Interviewer: What is the target?

Designer: Carbon monoxide dehydrogenase subunit G from Bacteroidota, or possibly one domain of it.

Interviewer: And the site?

Designer: It spans an early helix, the loop and strand that follow, and the C-terminal helix and tail. All structures and binding outcomes here are computed, not measured.

Interviewer: The target sequence is MQLTGSHVVNAPVQTIWAMLMDTDVLAQIVPAVSRLEKVAENEYKAIAEIKLGPVSGSFSGSLSLADIRENEGYTLLVKQNSKIGNADATVNMALKPVGDNQTEVSFDGNARLSGLLARTGQRVISGVATTLTKQFFENLEGAVANAQ

The binder is a nanobody, numbered sequentially along its chain, and starts as EVQLVESGGGLVQPGGSLRLSCAASGRTFSTHIMAWFRQAPGQEREFVAGITSSSGVALYADSVRGRFTNSRDNSKNTLYLQMNSLRAEDTAVYYCAASDVSGFKDFQRPELYDYWGQGTLVTVSS

Folding the sequences together gives this model.
């Protein structure tokens, strides 16, 4: 399953980078996350509670960062487990300055689903992904607005 | 151990301003989030504003957004709350709080804070 999203945020790239590297801010931005615990450098344990109709449940697992290029991007490696199945994803995150106080934040990646999640219709799963993507960018804009 | 001491409370007229200070001391001064809460008589403690230690992102309750500014001076180990355009409903005891636990979505809940000051009274009255 392909995961993509892009949004221009009204902040300098350094500000957005600092937010994405701040565990407390990141916990506000990532949708459905109730706890994001740093367990090692670039490694996190995440607990998420998704309440999106047929895709509802508690997910837990790991998040790790690889290929980190300060103020430019990183690869996010996600392994999440739940009673309805597992979700493993590789997501490339990129930050690109596009003007004074404007940064394009984008991601492109793939997820592999197992269990009942794998048997869920593509329209339903795509709808969930779209909703979570919208929530992510709305939360990021909110964090930027509070920082200014 | 972290110790927090608030100061700067007092009596002020509606529309006025006050600046609260929270002096922090101890080994875990660079905690993950510091916050201001307030409590009016007969009410529960209410989140006012927070600031993250890593990136300095300030967060505000809707009732104070645009009127209050939360900031931190790490060289003085001090958290500030600049309160402008004060209203009668801002009357409360204001508490400084700090958490040494990170990554919680709902940080406006007082239960997530490990350290608390004793409070400073702010009265907004004509």

We begin with H32F/S54G. Binder H32, in CDR1, grazes target D24, and S54, in CDR2, rests against target D22. What does this do to binding?

Designer: Predicted binding weakens, so the starting design stays. The variant has no reliable placement on the target. Both edits remove polar groups near aspartates, which may be the cost.

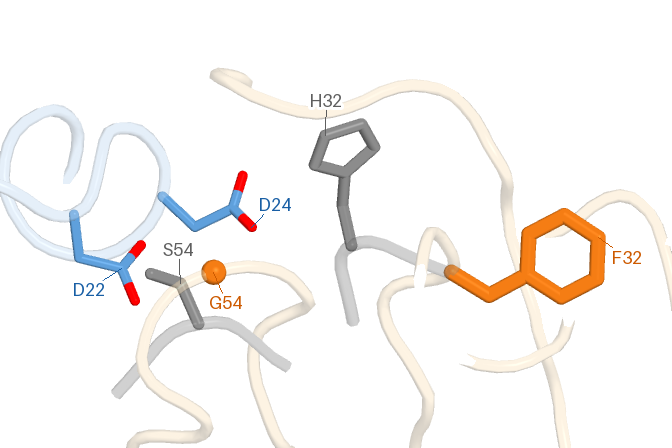
S54G and H32F near target D22 and D24, with old side chains gray, new ones orange and target residues blue. Each close-up shows one of several predicted models, with close polar atoms joined by dashes; only those that persist from model to model count as bonds in the text.

Interviewer: In S54R/F107P, S54 again starts against D22, and F107, in CDR3, lies against target Q28. Is the binder less sticky?

Designer: No, it is predicted to be stickier and becomes the best design so far. R54 only brushes D22, and P107 makes no lasting contact. Binder H32 gains a hydrogen bond to D24, and G56 a backbone bond with target Q148, though T52 loses its bond to D22. Arginine may suit this acidic patch, but neither edit is isolated.

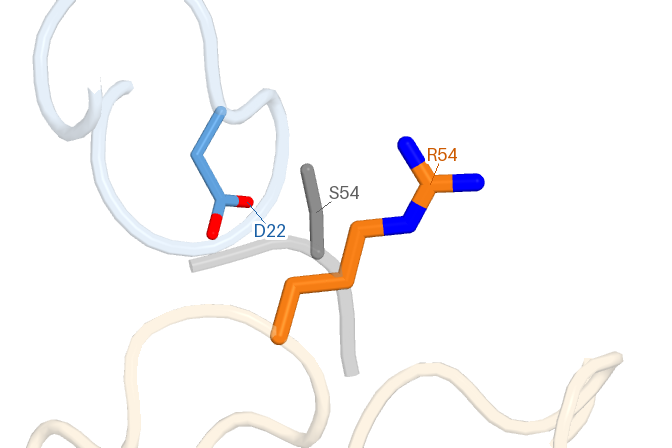
S54R beside target D22.

Interviewer: R54Y/L59I changes two CDR2 residues: R54, brushing D22, and L59, resting on Q28. Does complementarity improve?

Designer: No, predicted binding is far worse, with no dependable pose, so both edits are dropped. Losing the positive charge could matter, as could branching the side chain next to Q28.

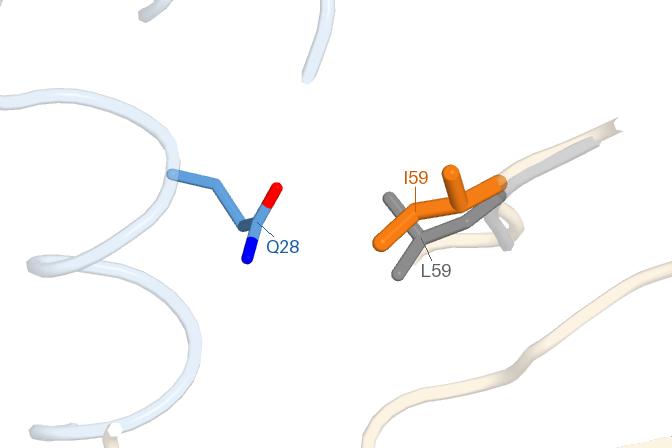
L59I near target Q28, with the variant laid onto the earlier design's pose.

Interviewer: Now S55N/V101L/G103M. Binder S55 hydrogen-bonds to D22. In CDR3, V101 grazes target R35, and the G103 backbone bonds to target D24 and L36. Is the hold stronger?

Designer: No, it is predicted to be much weaker, and nothing is kept. No convincing complex forms in the model. Glycine lets a backbone approach closely, so methionine may crowd it, though the S55 edit could also hurt.

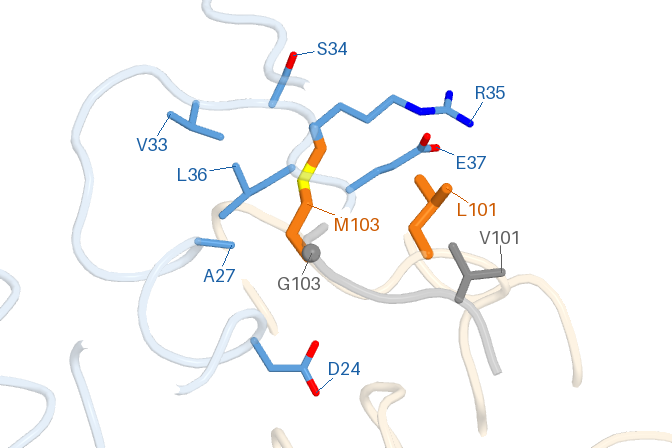
G103M and V101L near target D24, R35 and L36.

Interviewer: S102T/G103I/K105D revisits G103 in CDR3. The S102 backbone bonds to R35, while K105 bonds to the backbone of target A27 and V30 and pairs, backbone to backbone, with S34. What follows?

Designer: Computed binding drops sharply, the pose is uncertain, and the edits are discarded. Backbone carbonyl oxygens welcome a positive hydrogen-bond donor, whereas aspartate would repel them. Isoleucine at 103 is another suspect.

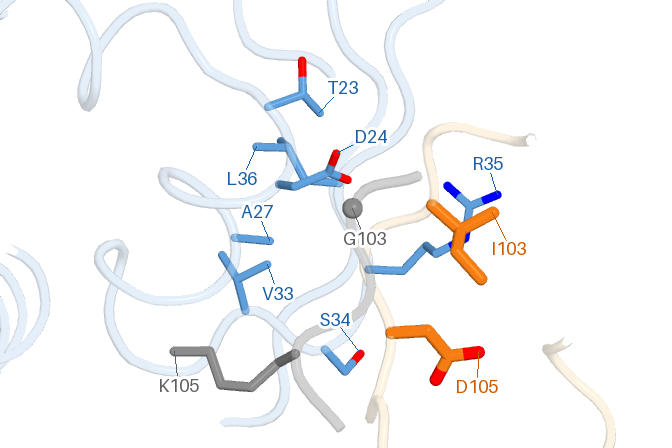
K105D and G103I near target D24, A27, S34 and L36, with the variant laid onto the earlier design's pose.

Interviewer: A58K/S102N/K105R alters those same contacts at 102 and 105, plus CDR2's A58, whose backbone bonds with target N146. Is the binder less sticky?

Designer: Yes, far less in the prediction, so the best design so far stands. Without a trustworthy pose, the cause is unclear. Arginine preserves the charge at 105, so I suspect the larger residues at 58 or 102, where the backbone makes the contact.

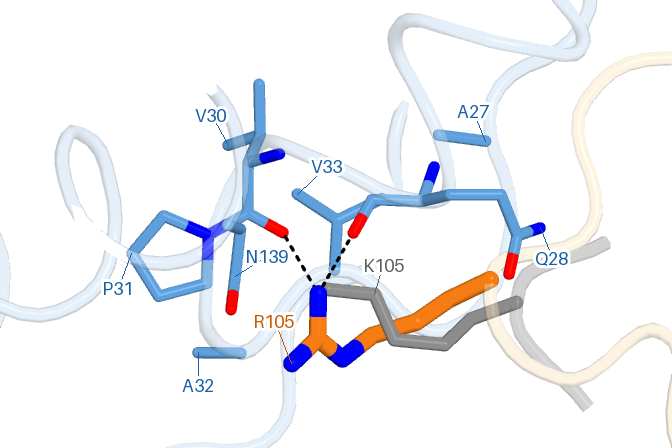
K105R near target A27, Q28 and V30.

Interviewer: In A58S/Y113F, A58 has that bond with N146, and Y113, in CDR3, has no regular target contact. Is the fit better?

Designer: Yes, predicted binding improves, and both edits carry forward. S58 keeps the backbone bond, probably because it is still small, and F113 stays off the target. Binder D106 gains a backbone bond to Q28, while K105 loses its bond to A27. These contacts don't clearly explain the gain.

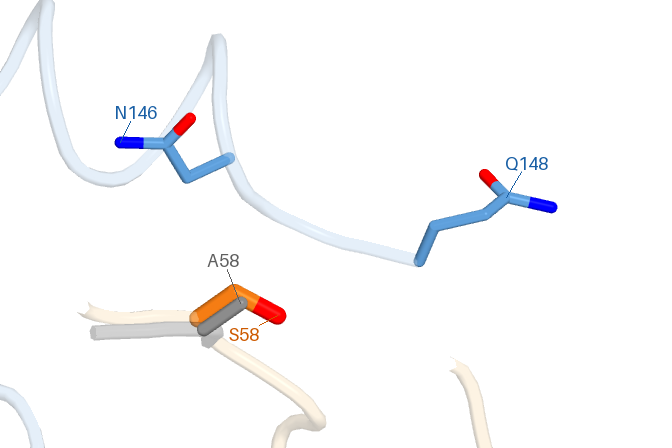
A58S near target N146 and Q148.

Interviewer: Next is T31I/K105R/P107Y. CDR1's T31 makes no steady contact, K105 bonds to the backbone of Q28, V30 and S34, and P107 skims Q28. Does the grip strengthen?

Designer: Yes, the model favors it, making this the best design so far. R105 keeps those bonds and adds the A27 backbone, plausibly because arginine can donate to several carbonyls at once. I31 stays clear, Y107 only skims Q28, and binder L59 and D106 lose their Q28 contacts. So K105R alone does not account for the sixth step's result.

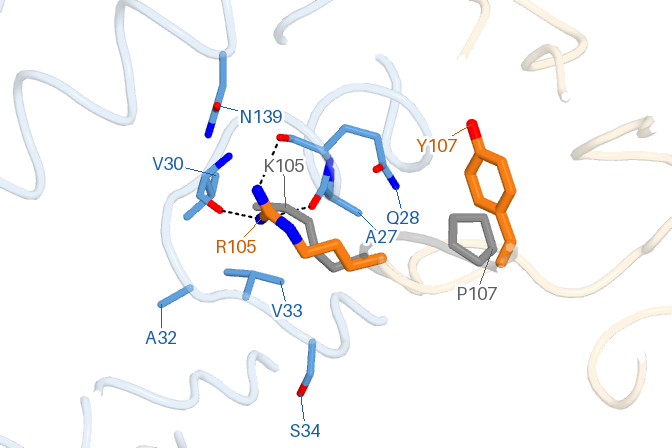
K105R and P107Y near target A27, Q28, V30 and S34.

Interviewer: R54S/R105K restores two starting residues. R54 currently lies against D22, and R105 has those backbone bonds. What is the consequence?

Designer: Predicted binding becomes much weaker, so both arginines stay. K105 still bonds to A27, Q28 and V30, but S54 hardly reaches D22, and S58 loses its bond with N146. That points tentatively to CDR2, although the edits cannot be separated.

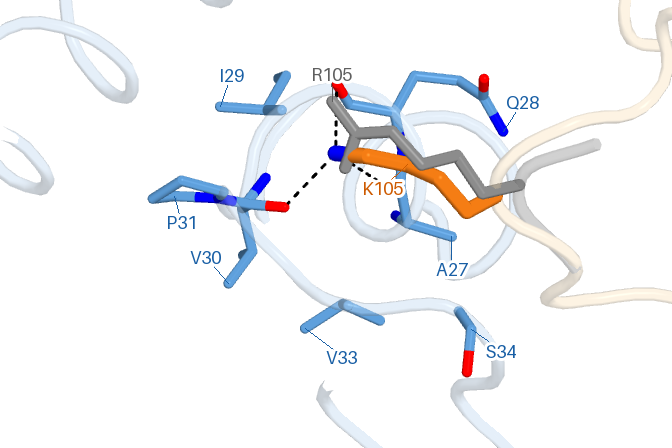
R105K near target A27, Q28, V30 and S34.

Interviewer: R54N/G103R/R105S changes the residue against D22, the glycine bonded to D24 and L36, and the arginine at the target's loop. Is stickiness reduced?

Designer: Yes, greatly, by prediction, and none of it is retained. The model finds no credible arrangement. Serine is probably too short to span the loop's carbonyls, and arginine may not fit at 103.

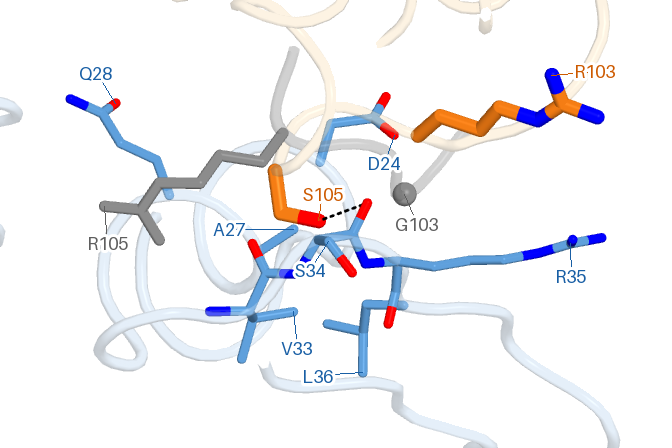
R105S and G103R near target D24, A27, Q28 and L36.

Interviewer: Take F29S/D100A/F104M. Neither F29 in CDR1 nor D100 in CDR3 steadily touches the target. F104 leans on R35, and its backbone bonds to Q28. Does complementarity improve?

Designer: Yes, modelled binding improves, and all three are kept. M104 makes the same contacts, so a ring seems unnecessary there, and S29 and A100 remain off the target. Removing a negative charge might help near an acidic site, but the contacts offer no explanation.

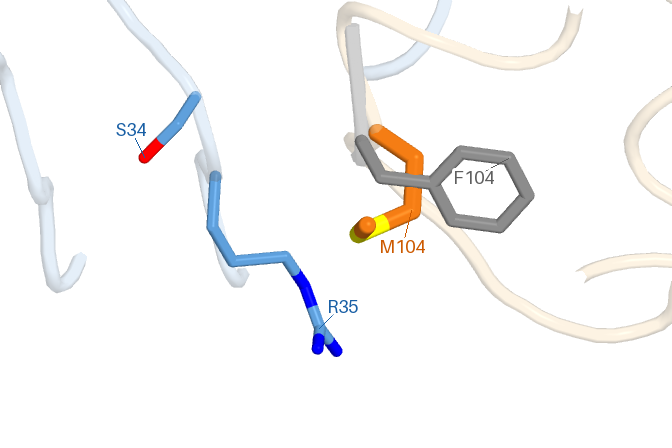
F104M beside target S34 and R35.

Interviewer: In V57F/M104F/R105L, CDR2's V57 nestles against target V25, A143 and A147, M104 lies on R35, and R105 bonds to the V30 backbone. Does the binder hold tighter?

Designer: No, the predicted hold is far weaker, with no settled pose, and the edits are set aside. Phenylalanine has already been tolerated at 104. More likely, leucine's inability to make side-chain hydrogen bonds matters, or F57 overfills its space.

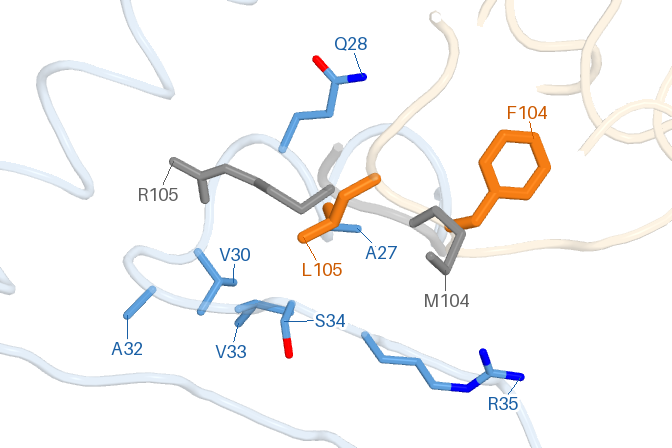
R105L and M104F near target Q28, V30, S34 and R35.

Interviewer: With R54Q/S55H, R54 starts against D22, and S55 bonds to it through both side chain and backbone. How does binding respond?

Designer: It is predicted to weaken greatly, so we keep R54 and S55. Q54 bonds to target T23, and H55 touches target A18, M21 and D22. But the side-chain bond from 55 to D22 disappears, and H32 loses D24, though T52 gains a bond to D22. The new contacts apparently don't make up for those losses and the missing charge.

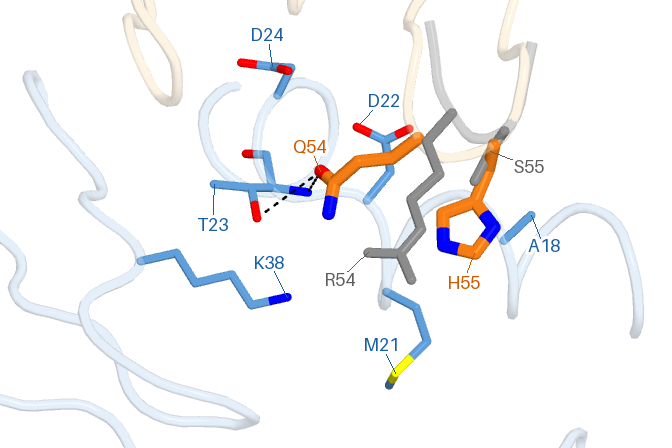
S55H and R54Q near target A18, M21, D22 and T23, with the old binder laid onto the new pose.

Interviewer: S58L/G103R changes two residues that bond through their backbones, S58 with N146 and G103 with D24 and L36. Is the binder less sticky?

Designer: Yes, much less in the model, which cannot place it reliably, so neither edit stays. Added bulk at either position may keep the backbones apart.

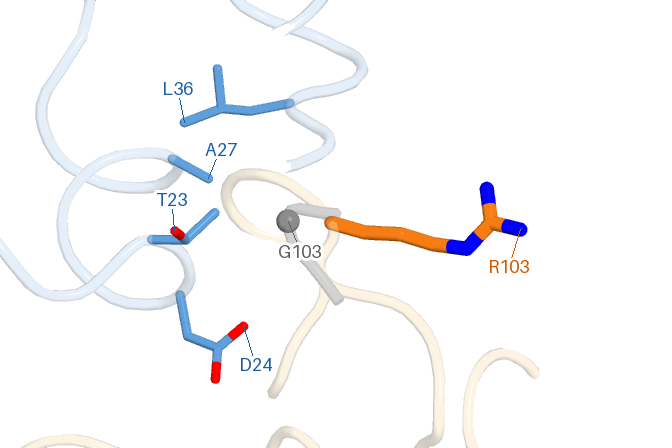
G103R near target D24, A27 and L36.

Interviewer: I33F is a single CDR1 edit, at a residue that just brushes D24. Is the fit improved?

Designer: Yes, predicted binding improves, and the edit is kept. F33 has no persistent target contact, but binder L59 settles against Q28 again. The ring may help indirectly, by supporting neighboring loops.

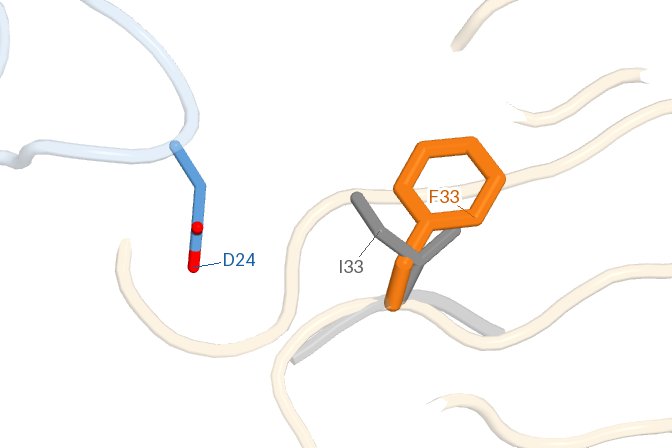
I33F near target D24.

Interviewer: Which design is best overall?

Designer: That last one, predicted to bind far better than the start, with a confidently modelled interface. It carries F29S/T31I/I33F/S54R/A58S/D100A/F104M/K105R/F107Y/Y113F, and its sequence is EVQLVESGGGLVQPGGSLRLSCAASGRTSSIHFMAWFRQAPGQEREFVAGITSRSGVSLYADSVRGRFTNSRDNSKNTLYLQMNSLRAEDTAVYYCAASAVSGMRDYQRPELFDYWGQGTLVTVSS

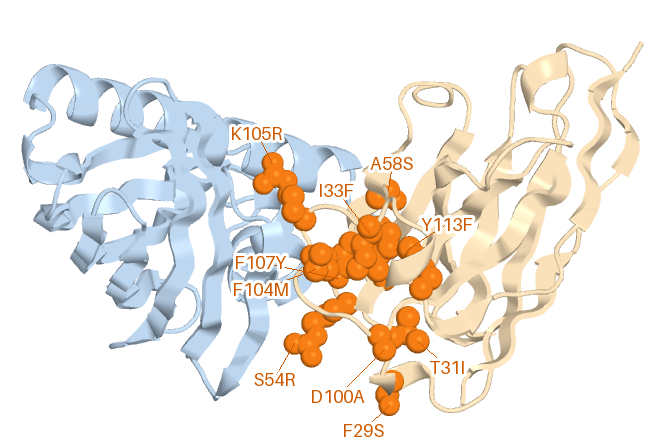
The whole final complex, with the target pale blue, the binder pale orange and side chains that differ from the start as orange spheres.

Interviewer: What does this target want from a binder?

Designer: The predictions favor binder residues 102 to 105 making backbone bonds with target D24, Q28 and the S34 to L36 strand. That goes with serine at 102, glycine at 103, methionine or phenylalanine against R35, and a long, positive side chain at 105, probably best arginine, for the loop's carbonyls.

At the acidic D22 and D24, they favor binder H32, R54 and S55. Toward the target's C-terminus, they favor the backbone bonds of G56 and S58, with a compact V57 between V25 and A143. F33 seems to help from behind the interface.

They argue against bulk at 58 or 103, an uncharged or acidic residue at 105, and giving up R54. Those edits always came with others, so each warning is an inference.